# Changing a nanobody against a Sphingomonas ester cyclase

The target is an ester cyclase from Sphingomonas sp.

Target sequence: MTSQTFRTAITLGLVLVLGGSAFAHADSRSDVAARNRATFALAVTIWESGDVARLADVIGDHYVGHTAAGDRDLAGLRARIAAFRAGLLEPRLTIIDQLSDGDRLATRLRAEGRDAATGAPVIMVGLNISRFEQGRVVEEWPVWERVPAAR

Starting nanobody, numbered sequentially rather than by an antibody scheme: QVQLVESGGGSVQAGGSLRLSCAASGNIGNLVIMGWFRQGPGKEREGVASINTFLSTRYYTDSVKGRFTISQDNAKNTIYLQMNSLKPEDTAMYFCAGSTDEGAKYFDPEDFDYWGRGTQVTVSS

Predicted starting complex, target first:
């Protein structure tokens, strides 16, 4: 093993050629996670605002939401957002915690507001796994639970 | 395609109780509101109670507040209507209804896409 070959491989090729693929792959994963987190944050703002015309910016063409009640499509997601907005005064949706792994996010969520008919507090907690393609959500697995009123 | 099946209707004396059930099946992941409507003899169909399926917020018409309770069991895809202190004027065909409409109102029957066949409730004096 010659010192010249080792240094040359590290200097010219091993880091850049093999390390370049590793760098590109690692940077690509970091860029993917950041892009997907930004997409999810935008989706949260759409939920709060009710601007469902902007869903195409965050939701992919073949979207499926897998819920305990069955699968929903994009039209069902639009209806869910509208029902969230119609049911609450001052609706707020907050990302509490979030983990990334590859093309997936696991997100812990809190939804809150006041019941639009009674003014009483409404608090929901949620967990959601979302899968992304090209920076848009194509699948998700939400689970939500109503928090009982404090008393 | 969504199917809604009511059960639990029957005859009862005034002051009695009944519990209605509505089981939902099919592609029900898009339902955002479910509820109960009723139609008495010679009357138009009217809302009774509704539930927002996401928030679990519940809504009642004034004539049934304090006497009727709507609830849901998400594991069974079923909503219930507990009817207490029944009166003769509660006599009606009771219909389960569901909406996938993003603009749906809680008690406007035109906003509900899916309907059960109904179950008769008869309250005698």
């Amino acid at each position: 093993m010659t010192s010249q070959t080792f240094r040359t491989a590290i200097t010219l090729g091993l880091v850049l050629v093999l390390g370049g693929s590793a760098f590109a792959h690692a940077d690509s994963r970091s860029d993917v996670a950041a892009r997907n987190r930004a997409t999810f944050a935008l989706a949260v703002t759409i939920w709060e605002s009710g601007d469902v015309a902007r869903l195409a910016d965050v939701i992919g063409d073949h979207y499926v939401g897998h819920t305990a009640a069955g699968d929903r499509d994009l039209a069902g997601l639009r209806a869910r957002i509208a029902a969230f907005r119609a049911g609450l005064l001052e609706p707020r949706l907050t990302i509490i915690d979030q983990l990334s792994d590859g093309d997936r996010l696991a997100t812990r969520l809190r939804a809150e507001g006041r019941d639009a008919a009674t003014g009483a507090p409404v608090i929901m907690v949620g967990l959601n796994i979302s899968r992304f393609e090209q920076g848009r959500v194509v699948e998700e697995w939400p689970v939500w639970e109503r928090v009982p009123a404090a008393r | 395609q969504v199917q809604l099946v009511e059960s639990g209707g029957g005859s009862v004396q005034a002051g009695g109780s009944l519990r209605l059930s509505c089981a939902a099946s099919g592609n029900i992941g898009n339902l955002v509101i479910m509820g109960w409507f009723r139609q008495g003899p010679g009357k138009e169909r009217e809302g009774v109670a509704s539930i927002n399926t996401f928030l679990s917020t519940r809504y009642y018409t004034d004539s049934v507040k304090g006497r009727f309770t709507i609830s849901q069991d998400n594991a069974k895809n079923t909503i219930y209507l507990q009817m207490n202190s029944l009166k003769p004027e509660d006599t009606a065909m009771y219909f389960c209804a569901g909406s996938t409409d993003e603009g749906a109102k809680y008690f406007d029957p035109e906003d509900f896409d899916y309907w059960g066949r109904g179950t008769q409730v008869t309250v005698s004096s």

Every structure and outcome here is a computed prediction, with no binding experiment behind it.

## N30T and V32I

Problem: How do N30T and V32I in the binder's CDR1 change affinity for the target?

Solution: They probably raise it. I32 keeps target A79 and A83 and trades R80 for A82, plausibly suiting this alanine-rich helix. T30 loses the asparagine's hydrogen bonds to target D73 and only grazes A75 and A79. The binder shifts, bringing its T57 against target V122 and its Y59 into a hydrogen bond with target D115. Neither change can be credited alone, and both enter the working design.

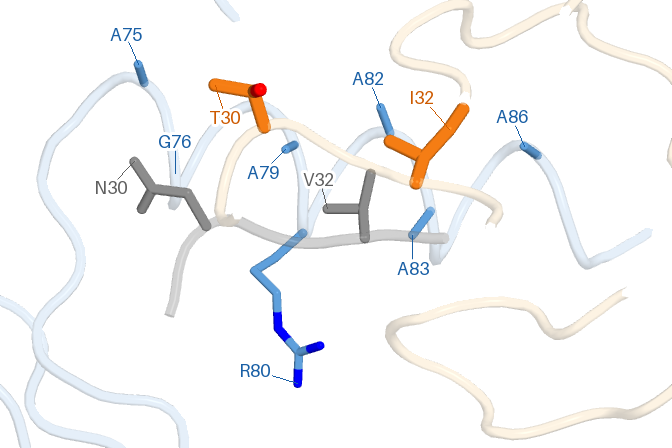
N30T and V32I near target A75, A79, A82 and A83, with old side chains gray, new ones orange and target residues blue. These views use one predicted model apiece and draw its polar contacts as dashes; some don't hold up in repeat predictions, and the text doesn't count them.

## T30E and L55F

Problem: In what direction, if any, would T30E and L55F move binding?

Solution: Sharply downward, the prediction says. Binder T30 has little contact to lose, but L55 in CDR2 rests against target G87 and L88, where a rigid ring may not fit. The candidate has no reliable modelled placement, so that is only an inference. The working design stands.

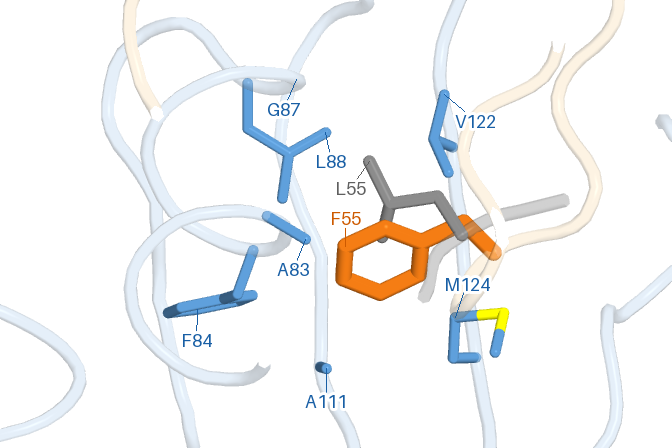
L55F overlaid on the earlier pose, near target F84, G87 and L88.

## T53F and L55F

Problem: In which direction do T53F and L55F shift affinity?

Solution: Downward; predicted affinity drops steeply. The backbone of binder T53 hydrogen-bonds to target R80 in the working design. Two new rings might crowd CDR2 against the helix, though the new contacts cannot be established. Neither change is kept.

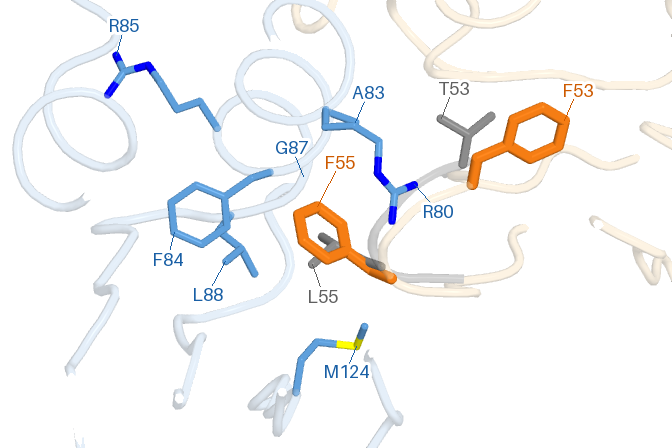
T53F and L55F overlaid on the earlier pose, near target R80, A83 and L88.

## T53G and L55F

Problem: Would T53G with L55F be a gain or a loss for binding?

Solution: A large predicted loss. Glycine removes the side chain at binder position 53, yet the candidate again finds no convincing fit. Because both small and large residues there fare badly alongside L55F, suspicion falls on the shared change, although glycine could also loosen the loop. Both are discarded.

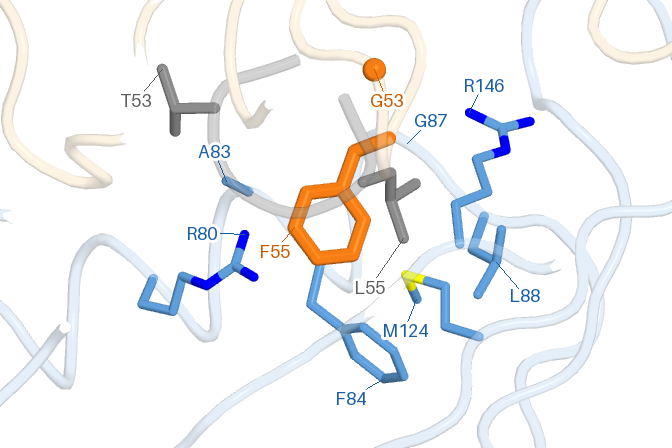
T53G and L55F near target R80, G87 and L88.

## S56T and T57L

Problem: Would you expect S56T and T57L to help this binder engage the target?

Solution: No, they are expected to hinder it greatly. Binder S56 brushes target R146, and binder T57 lies against target V122. Extra bulk at these adjacent positions may disturb how CDR2 meets the target's strands, but the candidate's placement is too uncertain to tell. S56 and T57 stay.

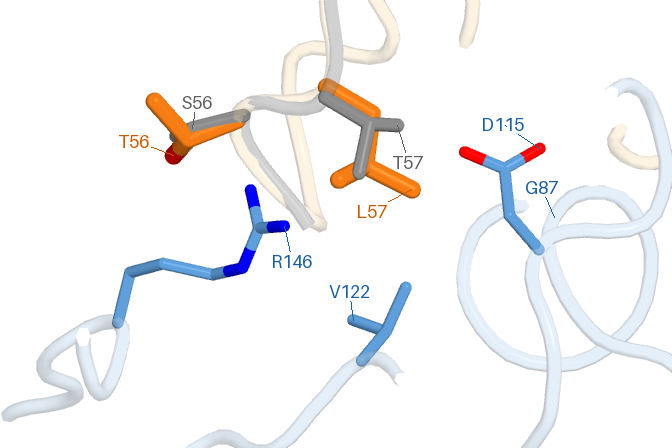
S56T and T57L overlaid on the earlier pose, near target V122 and R146.

## G29K and L55F

Problem: If G29K and L55F went into the binder, would the complex be more or less stable?

Solution: Much less stable, by prediction. Binder G29 skims target G76 and A79, where a long, charged lysine may be awkward. No dependable pose emerges, as with the other L55F candidates. That implicates the phenylalanine without isolating it, and the working design is unchanged.

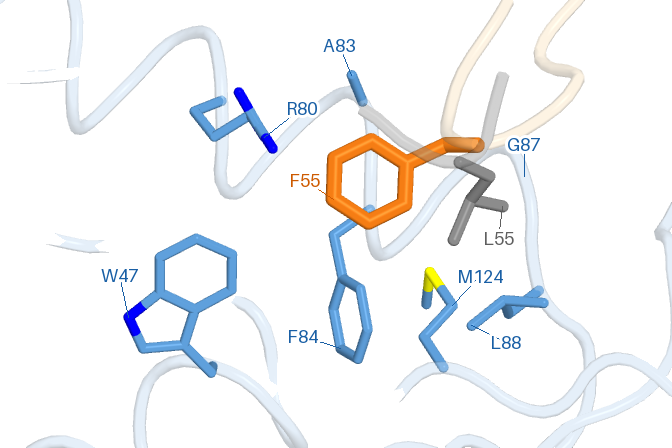
L55F near target F84, G87, L88 and M124.

## F54L and Y106I

Problem: How do F54L and Y106I change affinity?

Solution: They probably lower it greatly. Binder F54 nestles among target W47, R80, A83, F84 and W144, while Y106 in CDR3 meets target A117. Leucine likely fills that aromatic pocket less well than a ring does, but either change could be responsible, and the new contacts are unresolved. Both are dropped.

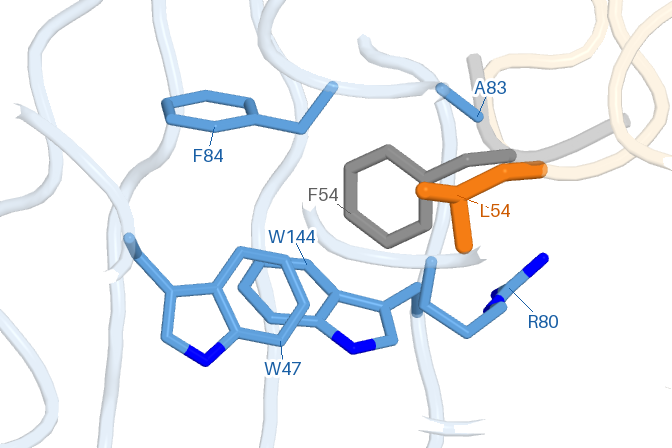
F54L overlaid on the earlier pose, among target W47, F84 and W144.

## L31Y and I32R

Problem: In what direction, if any, would L31Y and I32R move binding?

Solution: Far downward, as computed. Binder L31 only grazes target A79, whereas I32 covers target A79, A82 and A83. Those methyl groups offer arginine's charge no partner, which may be why no credible pose appears. The working design keeps L31 and I32.

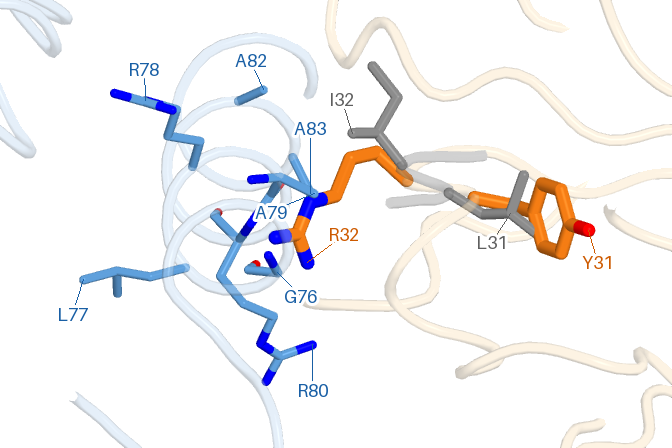
L31Y and I32R overlaid on the earlier pose, beside target A79, A82 and A83.

## N52S and E102M

Problem: Which way do N52S and E102M shift affinity?

Solution: Downward, by a wide predicted margin. Binder N52 hydrogen-bonds to the backbone of target A83, which a shorter serine may not reach. Binder E102 touches target A82, but without a trustworthy pose the effect of methionine is unknown. Neither change carries forward.

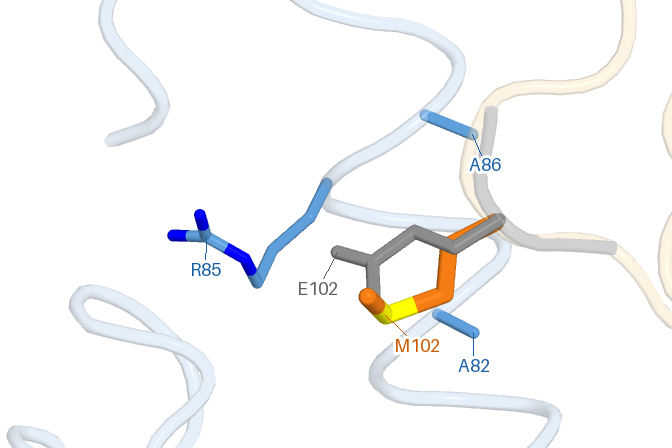
E102M overlaid on the earlier pose, near target A82, R85 and A86.

## E102P and Y106F

Problem: Would E102P with Y106F be a gain or a loss for binding?

Solution: A predicted gain. Binder position 102 still meets target A82, and 106 still meets target A117, while binder F54 loses contact with target A83. These contacts do not explain the result. Shedding a charge and a hydroxyl may suit the alanines, and proline may steady CDR3. Both changes join the working design.

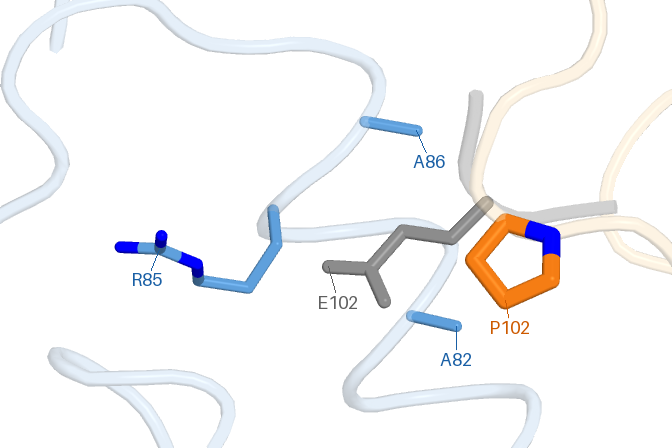
E102P near target A82, R85 and A86.

## I32T and F106V

Problem: Would you expect I32T and F106V to help engagement?

Solution: No, modelled engagement is far poorer. T32 retains target A79 but loses A82 and A83, and V106 no longer holds target A117. Binder T57 and Y59 also lose target V122 and D115, respectively. The smaller side chains seem to leave nonpolar surface uncovered, and I32 and F106 stay.

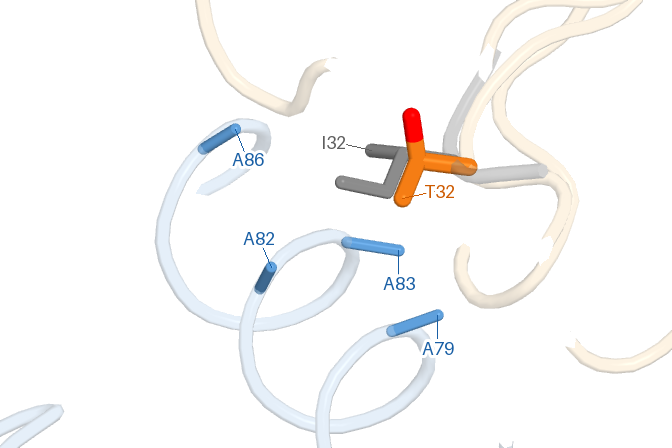
I32T beside target A79, A82 and A83.

## F54G and T57W

Problem: With F54G and T57W, would the complex be more or less stable?

Solution: It is predicted to be far less stable. G54 makes a backbone hydrogen bond to target R80 but gives up the ring's contacts with W47, F84, M124 and W144. W57 spreads over target G87, V122, M124 and R146, while the binder shifts and its I32 leaves target A79 and A83. The added surface apparently cannot replace a filled pocket, so the working design stands.

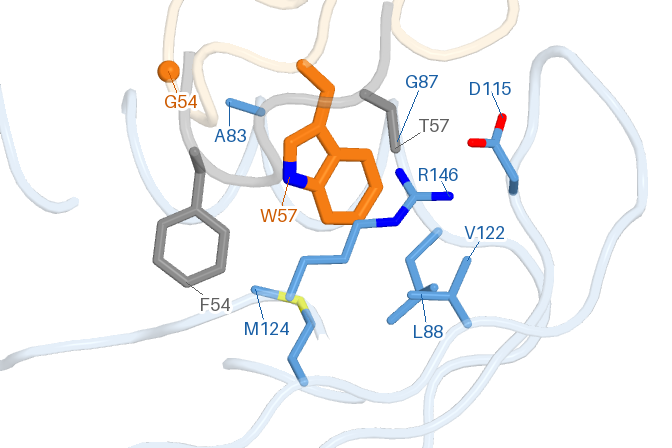
F54G and T57W near target G87, V122, M124 and R146.

## T53N and A104V

Problem: How do T53N and A104V change affinity?

Solution: They are predicted to raise it. N53 gives up threonine's faint contact with target A83, while V104 newly brushes target A86. Binder F106 gains target A116, though binder Y59 loses its hydrogen bond to target D115 and binder P102 leaves target A82. Better nonpolar seating of CDR3 is possible, but these mixed contacts do not settle the cause. Both changes enter the working design.

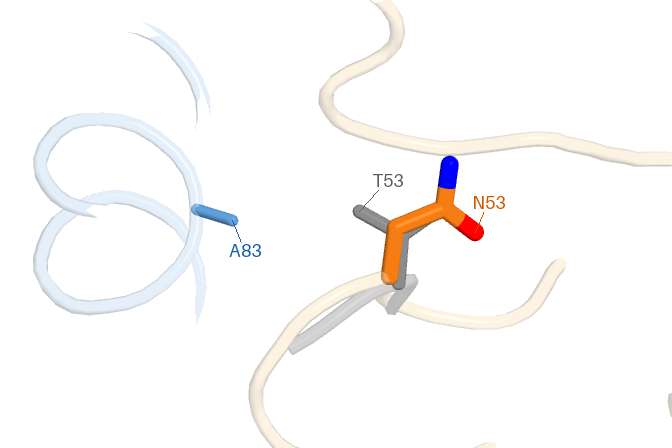
T53N near target A83.

## T57S and D108R

Problem: In what direction, if any, would T57S and D108R move binding?

Solution: Neither; predicted binding stays about level. S57 exchanges contact with target V122 for a hydrogen bond to target R146, perhaps an even trade. Binder position 108 has no lasting target contact with either charge. The changes are not adopted.

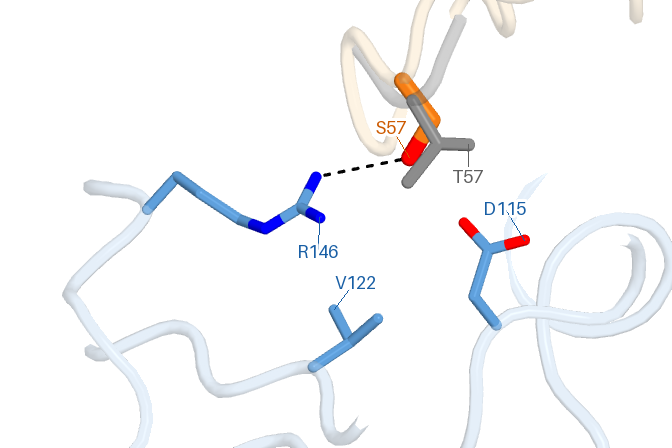
T57S near target D115, V122 and R146.

## D101N and G103K

Problem: Which way do D101N and G103K shift affinity?

Solution: Neither way; computed affinity is about the same. These CDR3 positions make no sustained target contact before or after, which probably explains their tolerance. The working design keeps D101 and G103.

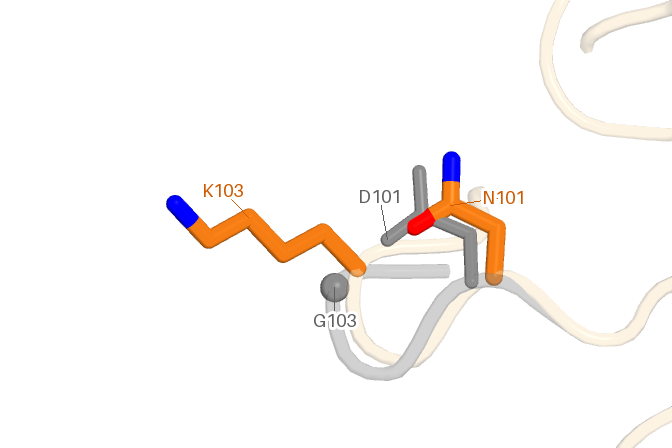
D101N and G103K, with no target residue near enough to draw.

## What the target wants from a binder

The best design carries N30T, V32I, T53N, E102P, A104V and Y106F. It is predicted to bind far better than the starting nanobody, with a confidently modelled interface.

Final sequence: QVQLVESGGGSVQAGGSLRLSCAASGNIGTLIIMGWFRQGPGKEREGVASINNFLSTRYYTDSVKGRFTISQDNAKNTIYLQMNSLKPEDTAMYFCAGSTDPGVKFFDPEDFDYWGRGTQVTVSS

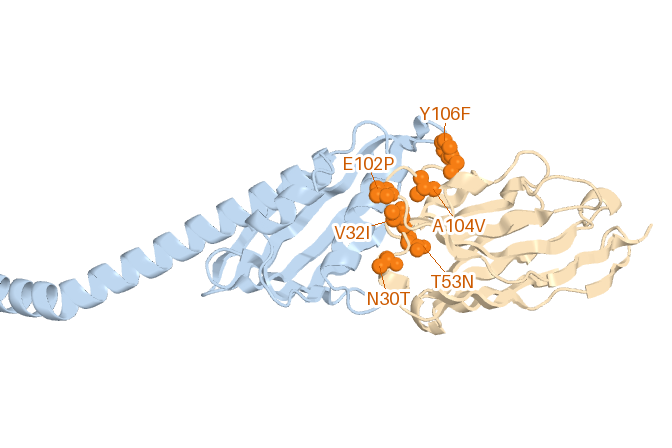
The final complex, with the target pale blue, the binder pale orange and side chains that differ from the start as orange spheres.

The predictions favor a largely nonpolar interface centered on CDR2. Binder F54 supplies an aromatic ring for the pocket around target W47, F84, M124 and W144. Binder L55 fits against target F84, G87 and L88, and the amide of binder N52 bonds to the backbone of target A83. A small threonine or serine suits binder position 57, while Y59 rests on target D115 and A117.

Around that core, they favor isoleucine at binder position 32 for the helix alanines and phenylalanine at 106 for target A116 and A117. They disfavor phenylalanine at 55, losing the ring at 54 or 106, polar or charged residues at 32, serine at 52 and bulk at 57. Changing charge at 101, 103 or 108 brings no evident benefit. Every candidate pairs two changes, so each single-position preference remains an inference.